Target, a PcfJ domain-containing protein from Bacteroidales (possibly a single domain of it): MDKYWTYIKICLRHDYVIHDADLWLDYVDMLIENKLDARNPHYLCPLNVEEAHNWVMGKCKKKYSEKDEKDYIAAKSRFFNLSFADGNIMVRVLESLSDFYKEGKLLHHCVFSNAYYKREDSLIMSAMVDGRRMETVEFSLSRMEVCQCRGKSNQLSAYHDRILNLVRDNIVDTN

Starting design, a 63-residue minibinder: MEFEDMTEEEKRELYREFLDALASYARKRNGSSDRVAFSEEELEKIFKKNRFLPLYEEYKKDR

This is the structural model for those sequences.
């Protein structure tokens, strides 16, 4: 059954106009995930969708334990100073579980939900273009090679080859 | 393509386009208003664009 149509009908009944459809759809998904009553117009029809989206995004601390955060930092903090830049592209290591949550939410993929932060052999990096998250890189520490490089909804971005080359050309010096 | 045959990603994109069309229509009518009451005739005009016909069939089922 279609999950958005019920909520769109409620918006129509309340005369609420959705001006940023992508943001609102992502917001509704997060309301449901956080078990907030998305049928309630107080939540569904916010005066400022961007503020509401940021508010619900901030609930990500409920999605992981302090132990998991401590374990991740202990396992990967030696890599946190790594960053690579090429023009408008910057690649950096994800430094917190909230950063993993935001990466997975904004790019619509499973880096947080499948707990990639628990993968001992994987160094997970975020490729940003002009300050926006563009692709997520999984790098194998034992094989010294990129395992995956995926953008929004697991698609390749226009920057995919530049991101791969940037990582490959620069990561060798970390061992 | 029937609505039931669409993937979840295809359905999401259809909703995104529909919501954008509603917002565009609202801006022409009232500028920047966050609240616009659409008449049934206005909704049907938007739904009858070929892209939204699968969604219109779903809307009619819920009346």
């Amino acid at each position: 059954m279609d999950k958005y149509w019920t909520y769109i009908k409620i918006c129509l009944r309340h005369d609420y106009v959705i001006h940023d459809a992508d943001l609102w759809l992502d917001y509704v998904d997060m309301l449901i995930e956080n078990k907030l009553d998305a049928r309630n117009p107080h939540y569904l029809c916010p005066l400022n969708v961007e503020e509401a989206h940021n508010w619900v995004m901030g609930k990500c601390k409920k999605k992981y334990s302090e132990k998991d955060e401590k374990d991740y930092i202990a396992a990967k903090s030696r890599f946190f100073n790594l960053s690579f830049a090429d023009g408008n592209i910057m690649v950096r290591v994800l430094e917190s579980l909230s950063d993993f949550y935001k990466e997975g939410k904004l790019l619509h993929h499973c880096v947080f939900s499948n707990a990639y932060y628990k993968r001992e052999d994987s160094l997970i990096m975020s490729a940003m273009v002009d300050g926006r998250r563009m692709e997520t890189v999984e790098f194998s520490l034992s094989r010294m090679e990129v395992c995956q490089c995926r953008g929004k909804s697991n698609q390749l971005s226009a920057y995919h080859d530049r991101i791969l080359n940037l990582v490959r050309d620069n990561i060798v010096d970390t061992n | 393509m029937e609505f039931e045959d669409m993937t979840e990603e295809e359905k999401r994109e259809l909703y995104r386009e529909f919501l954008d069309a509603l917002a565009s229509y609202a801006r022409k009518r009232n500028g920047s208003s966050d609240r616009v009451a659409f008449s049934e005739e206005e909704l049907e005009k938007i739904f009858k664009k070929n892209r939204f016909l699968p969604l219109y069939e779903e809307y009619k089922k819920d009346r």

The site spans a helical patch around target Tyr4, Trp5, Ile8 and Lys9, a loop from Asp15 to His19, and a second helical stretch bearing Asp22, Asp26 and Asp29. The binder's first helix meets both helical regions through Arg12, Tyr15, Arg16 and Leu19. Its residues 33 to 36 run along the target loop, while its Phe47, Tyr59 and Asp62 gather at target Trp5.

All structures and outcomes here come from computation, not measurement. Each mutant is compared with the reference, the best design up to that point.

## Mutant 1

Serine in place of Asp20 and isoleucine in place of Phe38 leave predicted binding about the same. Position 20 only grazes target Ala21 with either side chain, and position 38 gives up a marginal contact with target Leu12. Neither original residue appears to contribute much, and the starting design remains the reference.

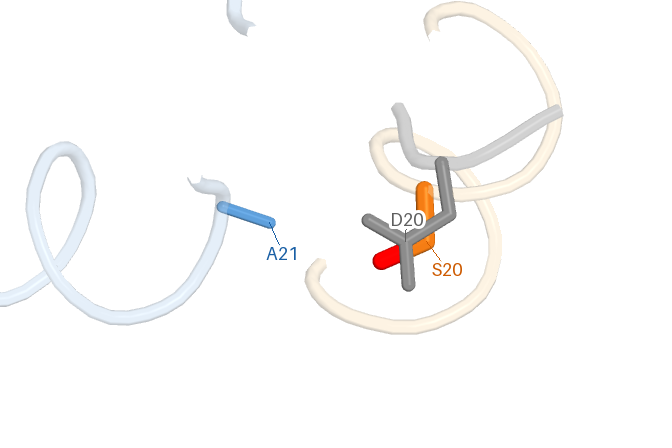
Serine in place of Asp20 near target Ala21, with the old side chain gray, the new one orange and the target blue. Here and below, any dashes link polar atoms that lie close in one sampled model; some don't hold up in repeat predictions, and the text doesn't count them.

## Mutant 2

Isoleucine in place of Arg12, lysine in place of Ala37 and tyrosine in place of Leu55 are predicted to diminish binding. Arg12 forms salt bridges with target Asp26 and Asp29, hydrogen-bonds to Tyr4 and rests on Leu25; isoleucine keeps only nonpolar contact with Tyr4. Leaving those acidic residues without their partner plausibly outweighs the additions, including Tyr55's hydrogen bond to target Asp2 and Lys37's contact with target Asp15.

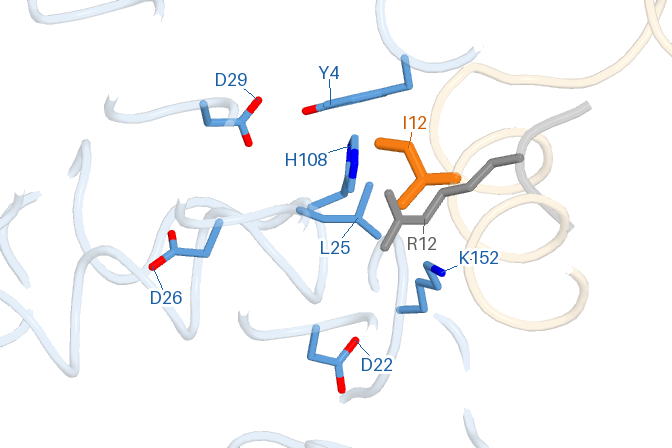
Isoleucine in place of Arg12, with target Tyr4, Leu25, Asp26 and Asp29.

## Mutant 3

With histidine in place of Arg35 and leucine in place of Glu58, predicted affinity is essentially unchanged. His35 lacks arginine's hydrogen bond to the backbone of target His14, but keeps contact with Tyr16 and adds Asp15. Leu58 settles against target Trp5. These changes may offset one another or simply matter little.

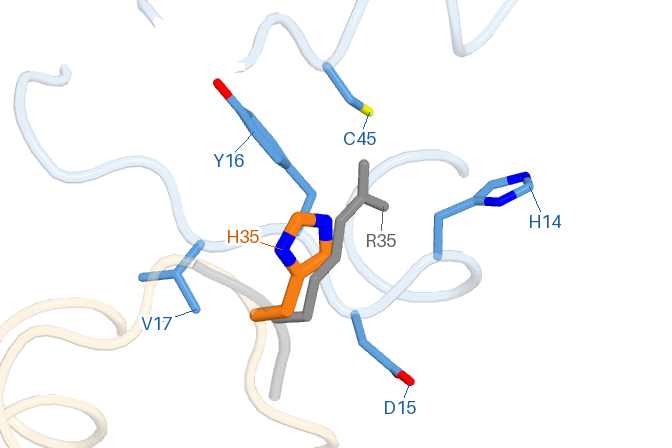
Histidine in place of Arg35, with target His14, Asp15 and Tyr16.

## Mutant 4

Glutamate in place of Arg16, phenylalanine in place of Leu55 and lysine in place of Tyr59 give a large predicted loss. No reliable bound arrangement emerges, so only the old contacts offer clues. Arg16 lies against target Ala21 and Asp22, where a negative charge could be repelled, and Tyr59 offers target Trp5 an aromatic surface that lysine lacks.

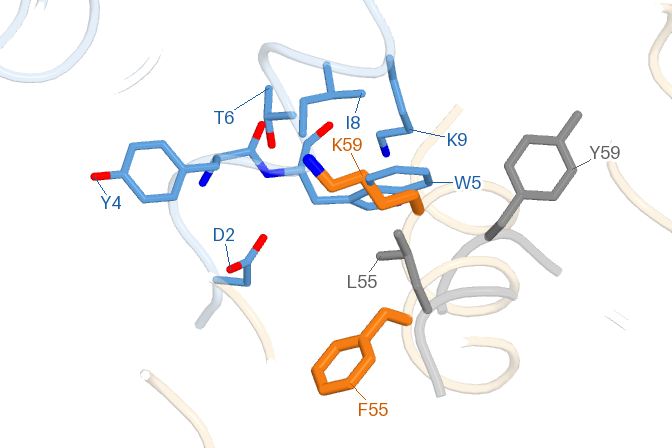
Lysine in place of Tyr59 and phenylalanine in place of Leu55, laid onto the reference pose near target Trp5 and Lys9.

## Mutant 5

Leucine in place of Asp34, together with lysine in place of Ala37, is predicted to boost binding. Position 34 keeps its backbone hydrogen bond with target Val17 and now also nestles against target Tyr16 and Leu47, which suit a nonpolar side chain better than a carboxylate. Lys37 makes fuller contact with acidic target Asp15 than alanine does. Either could account for the gain, and this mutant becomes the reference.

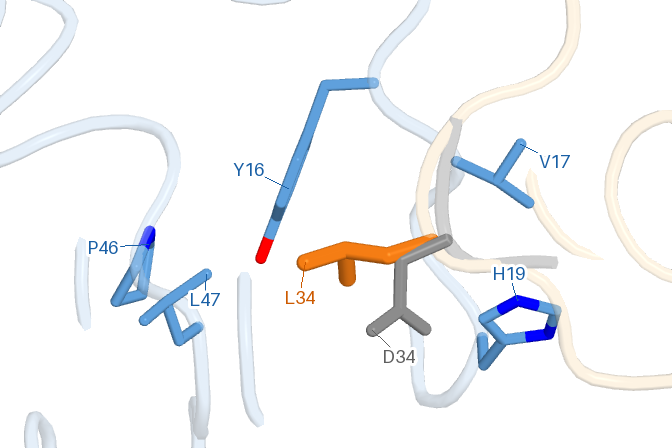
Leucine in place of Asp34, with target Tyr16, Val17 and Leu47.

## Mutant 6

Predicted binding is far weaker with glutamate in place of Arg16, isoleucine in place of Leu19 and lysine in place of Tyr59. The complex cannot be modelled with confidence. Leu19 normally sits among target Ile8, Ile18, Ala21 and Trp24, where isoleucine's different branching might fit poorly. However, Glu16 and Lys59 recur from mutant 4, so the loss need not involve position 19.

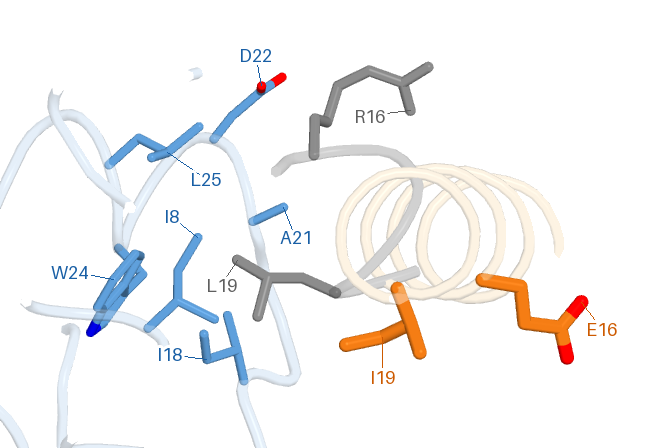
Isoleucine in place of Leu19 and glutamate in place of Arg16, with target Ile8, Ile18, Asp22 and Trp24.

## Mutant 7

Glutamate in place of Arg27, tyrosine in place of Arg35 and glutamate in place of Asp62 are computed to be neutral together. Glu27 gains a hydrogen bond to target His19, while Tyr35 trades the one to target His14 for contact with Asp15. Glu62 no longer hydrogen-bonds to target Trp5 but preserves the salt bridge with Lys9, perhaps the more useful interaction.

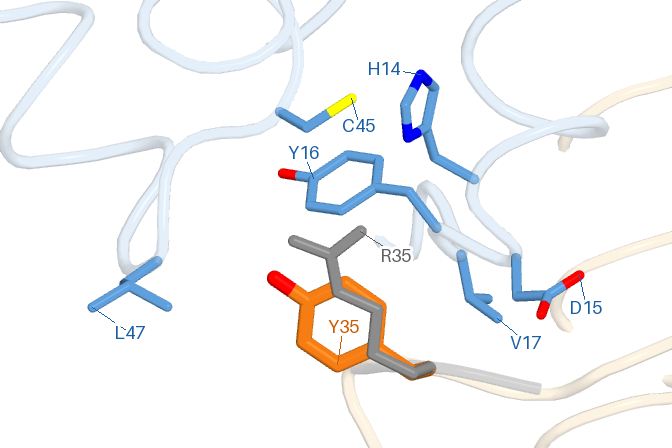
Tyrosine in place of Arg35, with target His14, Asp15 and Tyr16.

## Mutant 8

Glycine in place of Ser32 and tyrosine in place of Arg35 bring little predicted change. Position 32 only brushes target His19 either way. Tyr35 stays against target Tyr16 without bonding to the His14 backbone, further suggesting that this hydrogen bond is dispensable.

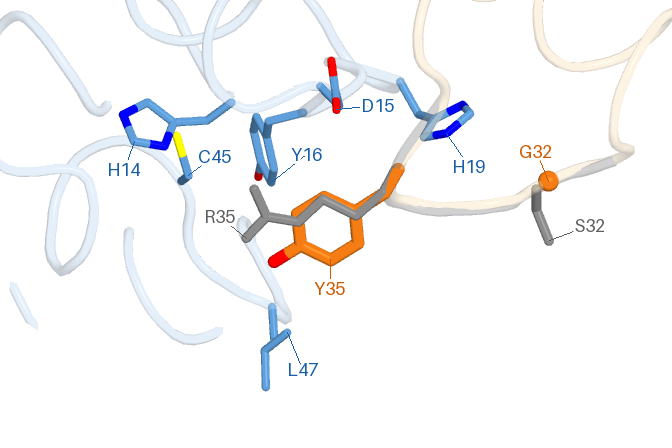
Tyrosine in place of Arg35 and glycine in place of Ser32, with target His14, Tyr16 and His19.

## Mutant 9

Predicted affinity is higher with lysine in place of Glu4, tyrosine in place of Arg35 and leucine in place of Phe38. The contacts do not explain why. Positions 4 and 38 have no persistent target partner before or after, and Tyr35 lies on target Tyr16 as it does in the neutral mutant 8. An indirect effect on the binder's charge or fold is possible. All three substitutions pass into the new reference.

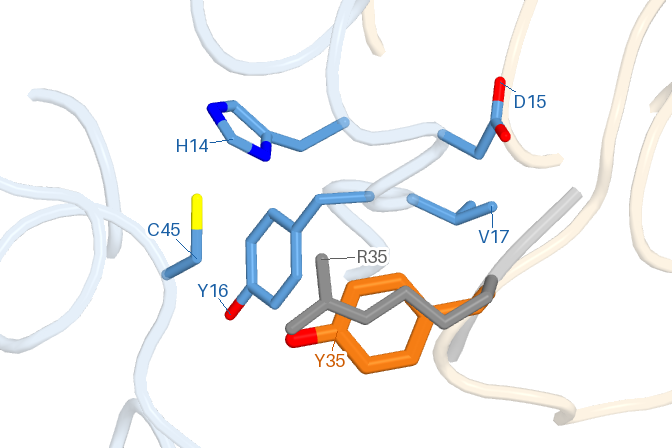
Tyrosine in place of Arg35, with target His14, Tyr16 and Val17.

## Mutant 10

The combination of arginine in place of Phe3 and isoleucine in place of Asp62 is computed to be unfavorable. Both positions disengage. Phe3's contact with target Asp2 disappears, as do Asp62's hydrogen bond to target Trp5 and salt bridge with Lys9. Isoleucine can form neither polar interaction, which is a likely, though not isolated, cause.

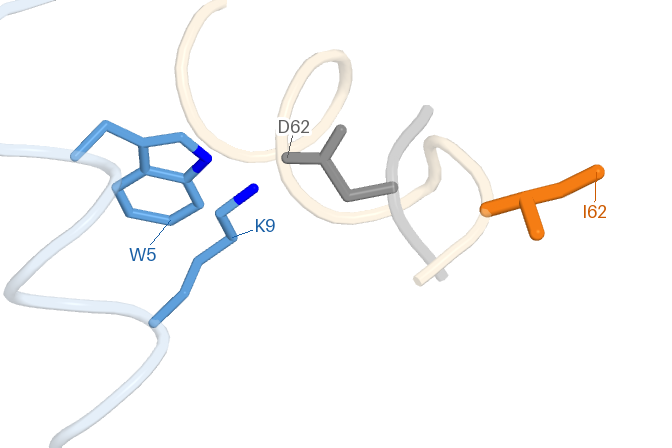
Isoleucine in place of Asp62, with target Trp5 and Lys9.

## Mutant 11

Glycine in place of Ser32 and alanine in place of Glu44 leave predicted affinity roughly level. Position 32 stays peripheral to target His19, and position 44 has no lasting target contact. Elsewhere, binder Glu8 approaches the like-charged target Asp2 and binder Asp62 loses its hydrogen bond to target Trp5, without evident net cost.

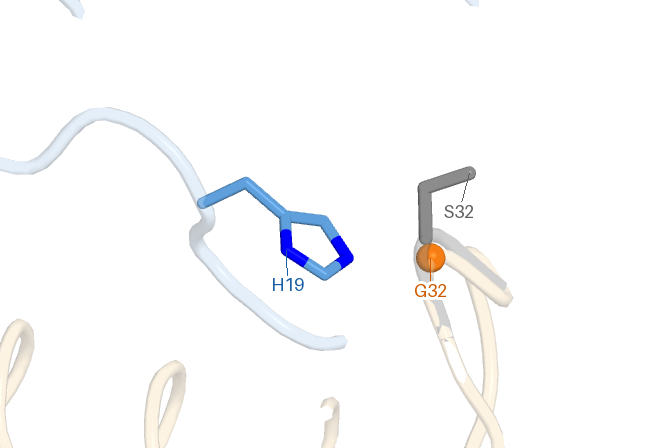
Glycine in place of Ser32, beside target His19.

## Mutant 12

Tyrosine in place of Phe3, glutamine in place of Asp20 and glutamate in place of Asp62 result in weaker predicted binding. Tyr3 adds a hydrogen bond to target Asp2, Gln20 adds one to the backbone of target Ala21, and Glu62 retains the salt bridge with target Lys9 while dropping the hydrogen bond to Trp5. Meanwhile, binder Arg16 leaves target Ala21, and a hydrogen bond between binder Arg27 and target His19 breaks. The new bonds may come at the expense of the surrounding fit.

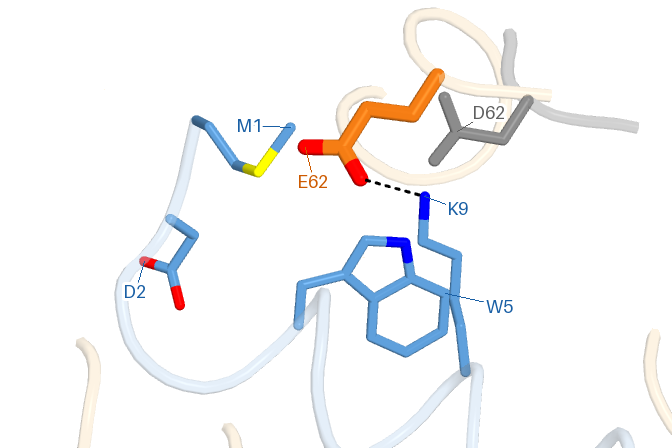
Glutamate in place of Asp62, with target Asp2, Trp5 and Lys9.

## Mutant 13

A predicted loss follows from asparagine in place of Asp20, valine in place of Lys37 and tyrosine in place of Leu55. Asn20 remains marginal, Val37 still touches target Asp15 but offers no complementary charge, and Tyr55 still meets target Trp5. Binder Tyr15 and Asp62 lose interactions with that tryptophan, however, and binder Arg12 no longer rests on target Tyr4. The bulkier Tyr55, also present in mutant 2, may disturb this patch.

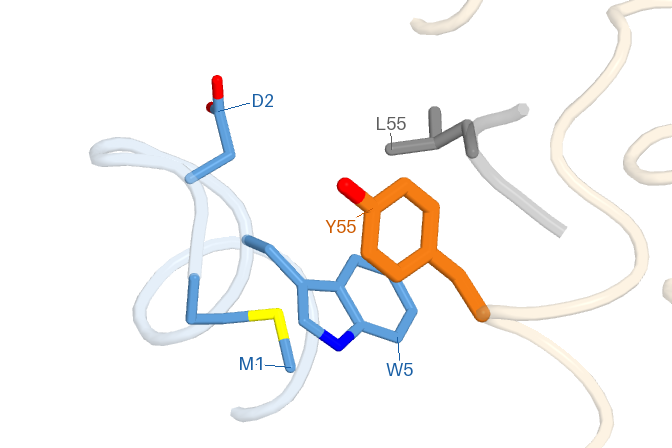
Tyrosine in place of Leu55 near target Asp2 and Trp5, with the reference binder laid onto the new pose.

## Mutant 14

Glycine in place of Ala26, proline in place of Lys37 and valine in place of Asp62 are predicted to diminish binding sharply. Gly26 loses contact with target Val17, and Val62, like isoleucine earlier, cannot pair with target Lys9. Pro37 still touches target Asp15, but binder Ser33 and Leu34 lose interactions with target His19 and Tyr16, respectively. Glycine may loosen the helix and proline constrain the loop, weakening several parts of the interface at once.

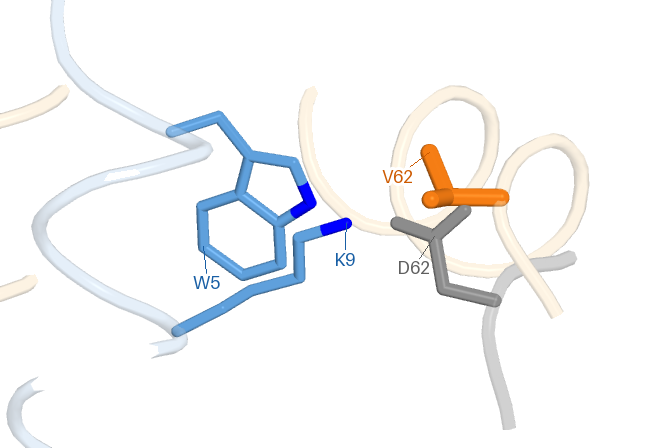
Valine in place of Asp62, with target Trp5 and Lys9.

## Mutant 15

With asparagine in place of Lys11, tyrosine in place of Leu19 and histidine in place of Val36, predicted affinity is much lower. No dependable pose is obtained. Lys11 only skims target Asp2, and Val36 lies against target Val17, whereas Leu19 occupies the hydrophobic pocket around target Ile8, Ile18 and Trp24. Crowding by the larger, more polar tyrosine is a reasonable but unconfirmed explanation.

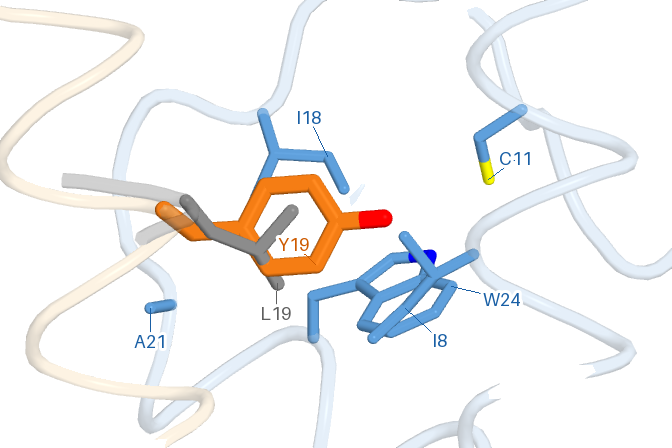
Tyrosine in place of Leu19, with target Ile8, Ile18, Ala21 and Trp24.

## Mutant 16

Arginine in place of Lys11 and phenylalanine in place of Tyr15 make no appreciable difference to predicted binding. Position 11 remains at the fringe. Phe15 loses the hydrogen bond to target Asp2 but still lies against Asp2, Tyr4, Trp5 and Ile8, suggesting that the ring matters more than its hydroxyl.

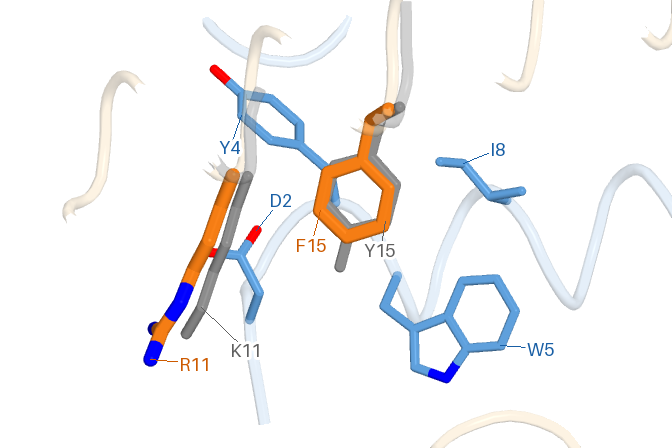
Phenylalanine in place of Tyr15 and arginine in place of Lys11, with target Asp2, Tyr4, Trp5 and Ile8.

## Mutant 17

Asparagine in place of Phe3, histidine in place of Ser33 and arginine in place of Lys37 are together computed to be unfavorable. His33 keeps the backbone hydrogen bond to target His19, and Arg37 gains a salt bridge with target Asp15. Asn3 loses contact with target Asp2, and binder Asp62 no longer hydrogen-bonds to target Trp5. Since mutant 11 tolerates that last change, the contacts give no clear cause.

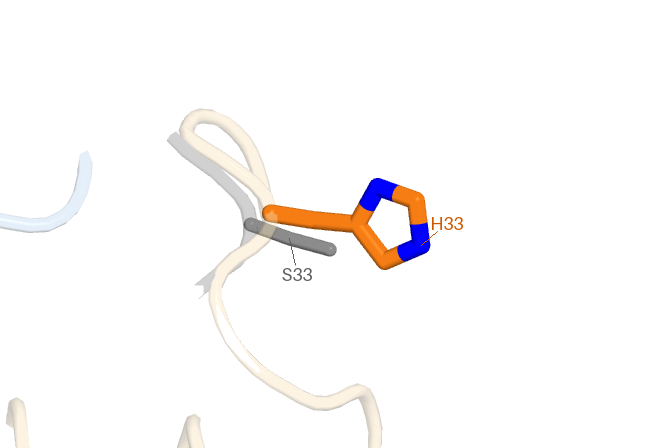
Histidine in place of Ser33, with no target residue close enough to be drawn.

## Mutant 18

Predicted binding holds about steady with aspartate in place of Phe3 and tyrosine in place of Val36. Asp3 loses contact with target Asp2, so that loss alone seems unlikely to explain mutants 10 and 17. Tyr36 gives up contact with target Val17 but keeps the backbone hydrogen bond with Asp15, which does not require a particular side chain.

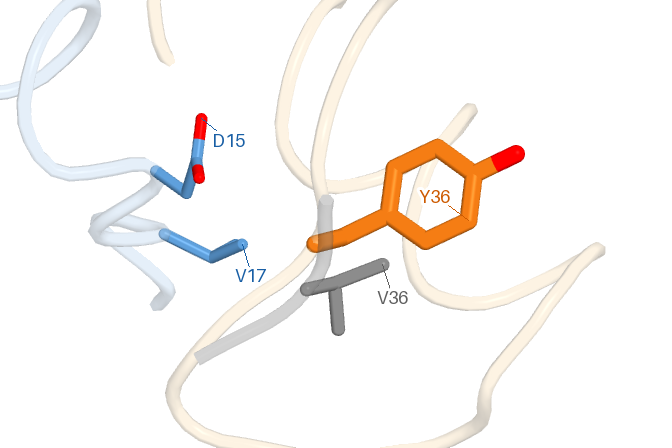
Tyrosine in place of Val36, with target Asp15 and Val17.

## The resulting design and its interface

The best design is mutant 9, which carries Leu34 and Lys37 from mutant 5 along with Lys4, Tyr35 and Leu38. Its predicted binding is stronger than the starting design's, and its interface is modelled with confidence.

Final sequence: MEFKDMTEEEKRELYREFLDALASYARKRNGSSLYVKLSEEELEKIFKKNRFLPLYEEYKKDR

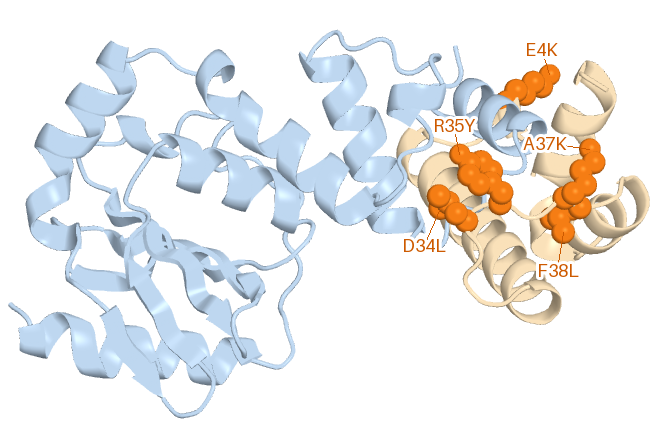
The whole final complex, with the target pale blue, the binder pale orange and side chains that differ from the start as orange spheres.

Because substitutions are tested in groups, preferences at single positions remain inferences. On the binder's first helix, the predictions favor arginine at 12 and 16 facing the target's acidic Asp22, Asp26 and Asp29, an aromatic ring at 15 against target Tyr4, Trp5 and Ile8, and leucine at 19 in the hydrophobic pocket. Around target Trp5, they favor keeping binder Leu55 and Tyr59, with an acidic residue at 62 to meet target Lys9.

Along the target loop, they favor intact backbone hydrogen bonds from binder positions 33, 34 and 36, a nonpolar side chain at 34 reaching target Tyr16 and Leu47, and lysine at 37 beside target Asp15. Binder positions 32 and 35 appear tolerant.

The predictions argue against removing the charge at binder positions 12 or 62, combining an acid at 16 with lysine at 59, enlarging Leu19, or pairing glycine at 26 with proline at 37. An added hydrogen bond or salt bridge does not by itself ensure a predicted gain, and preserving the existing fit appears to matter more.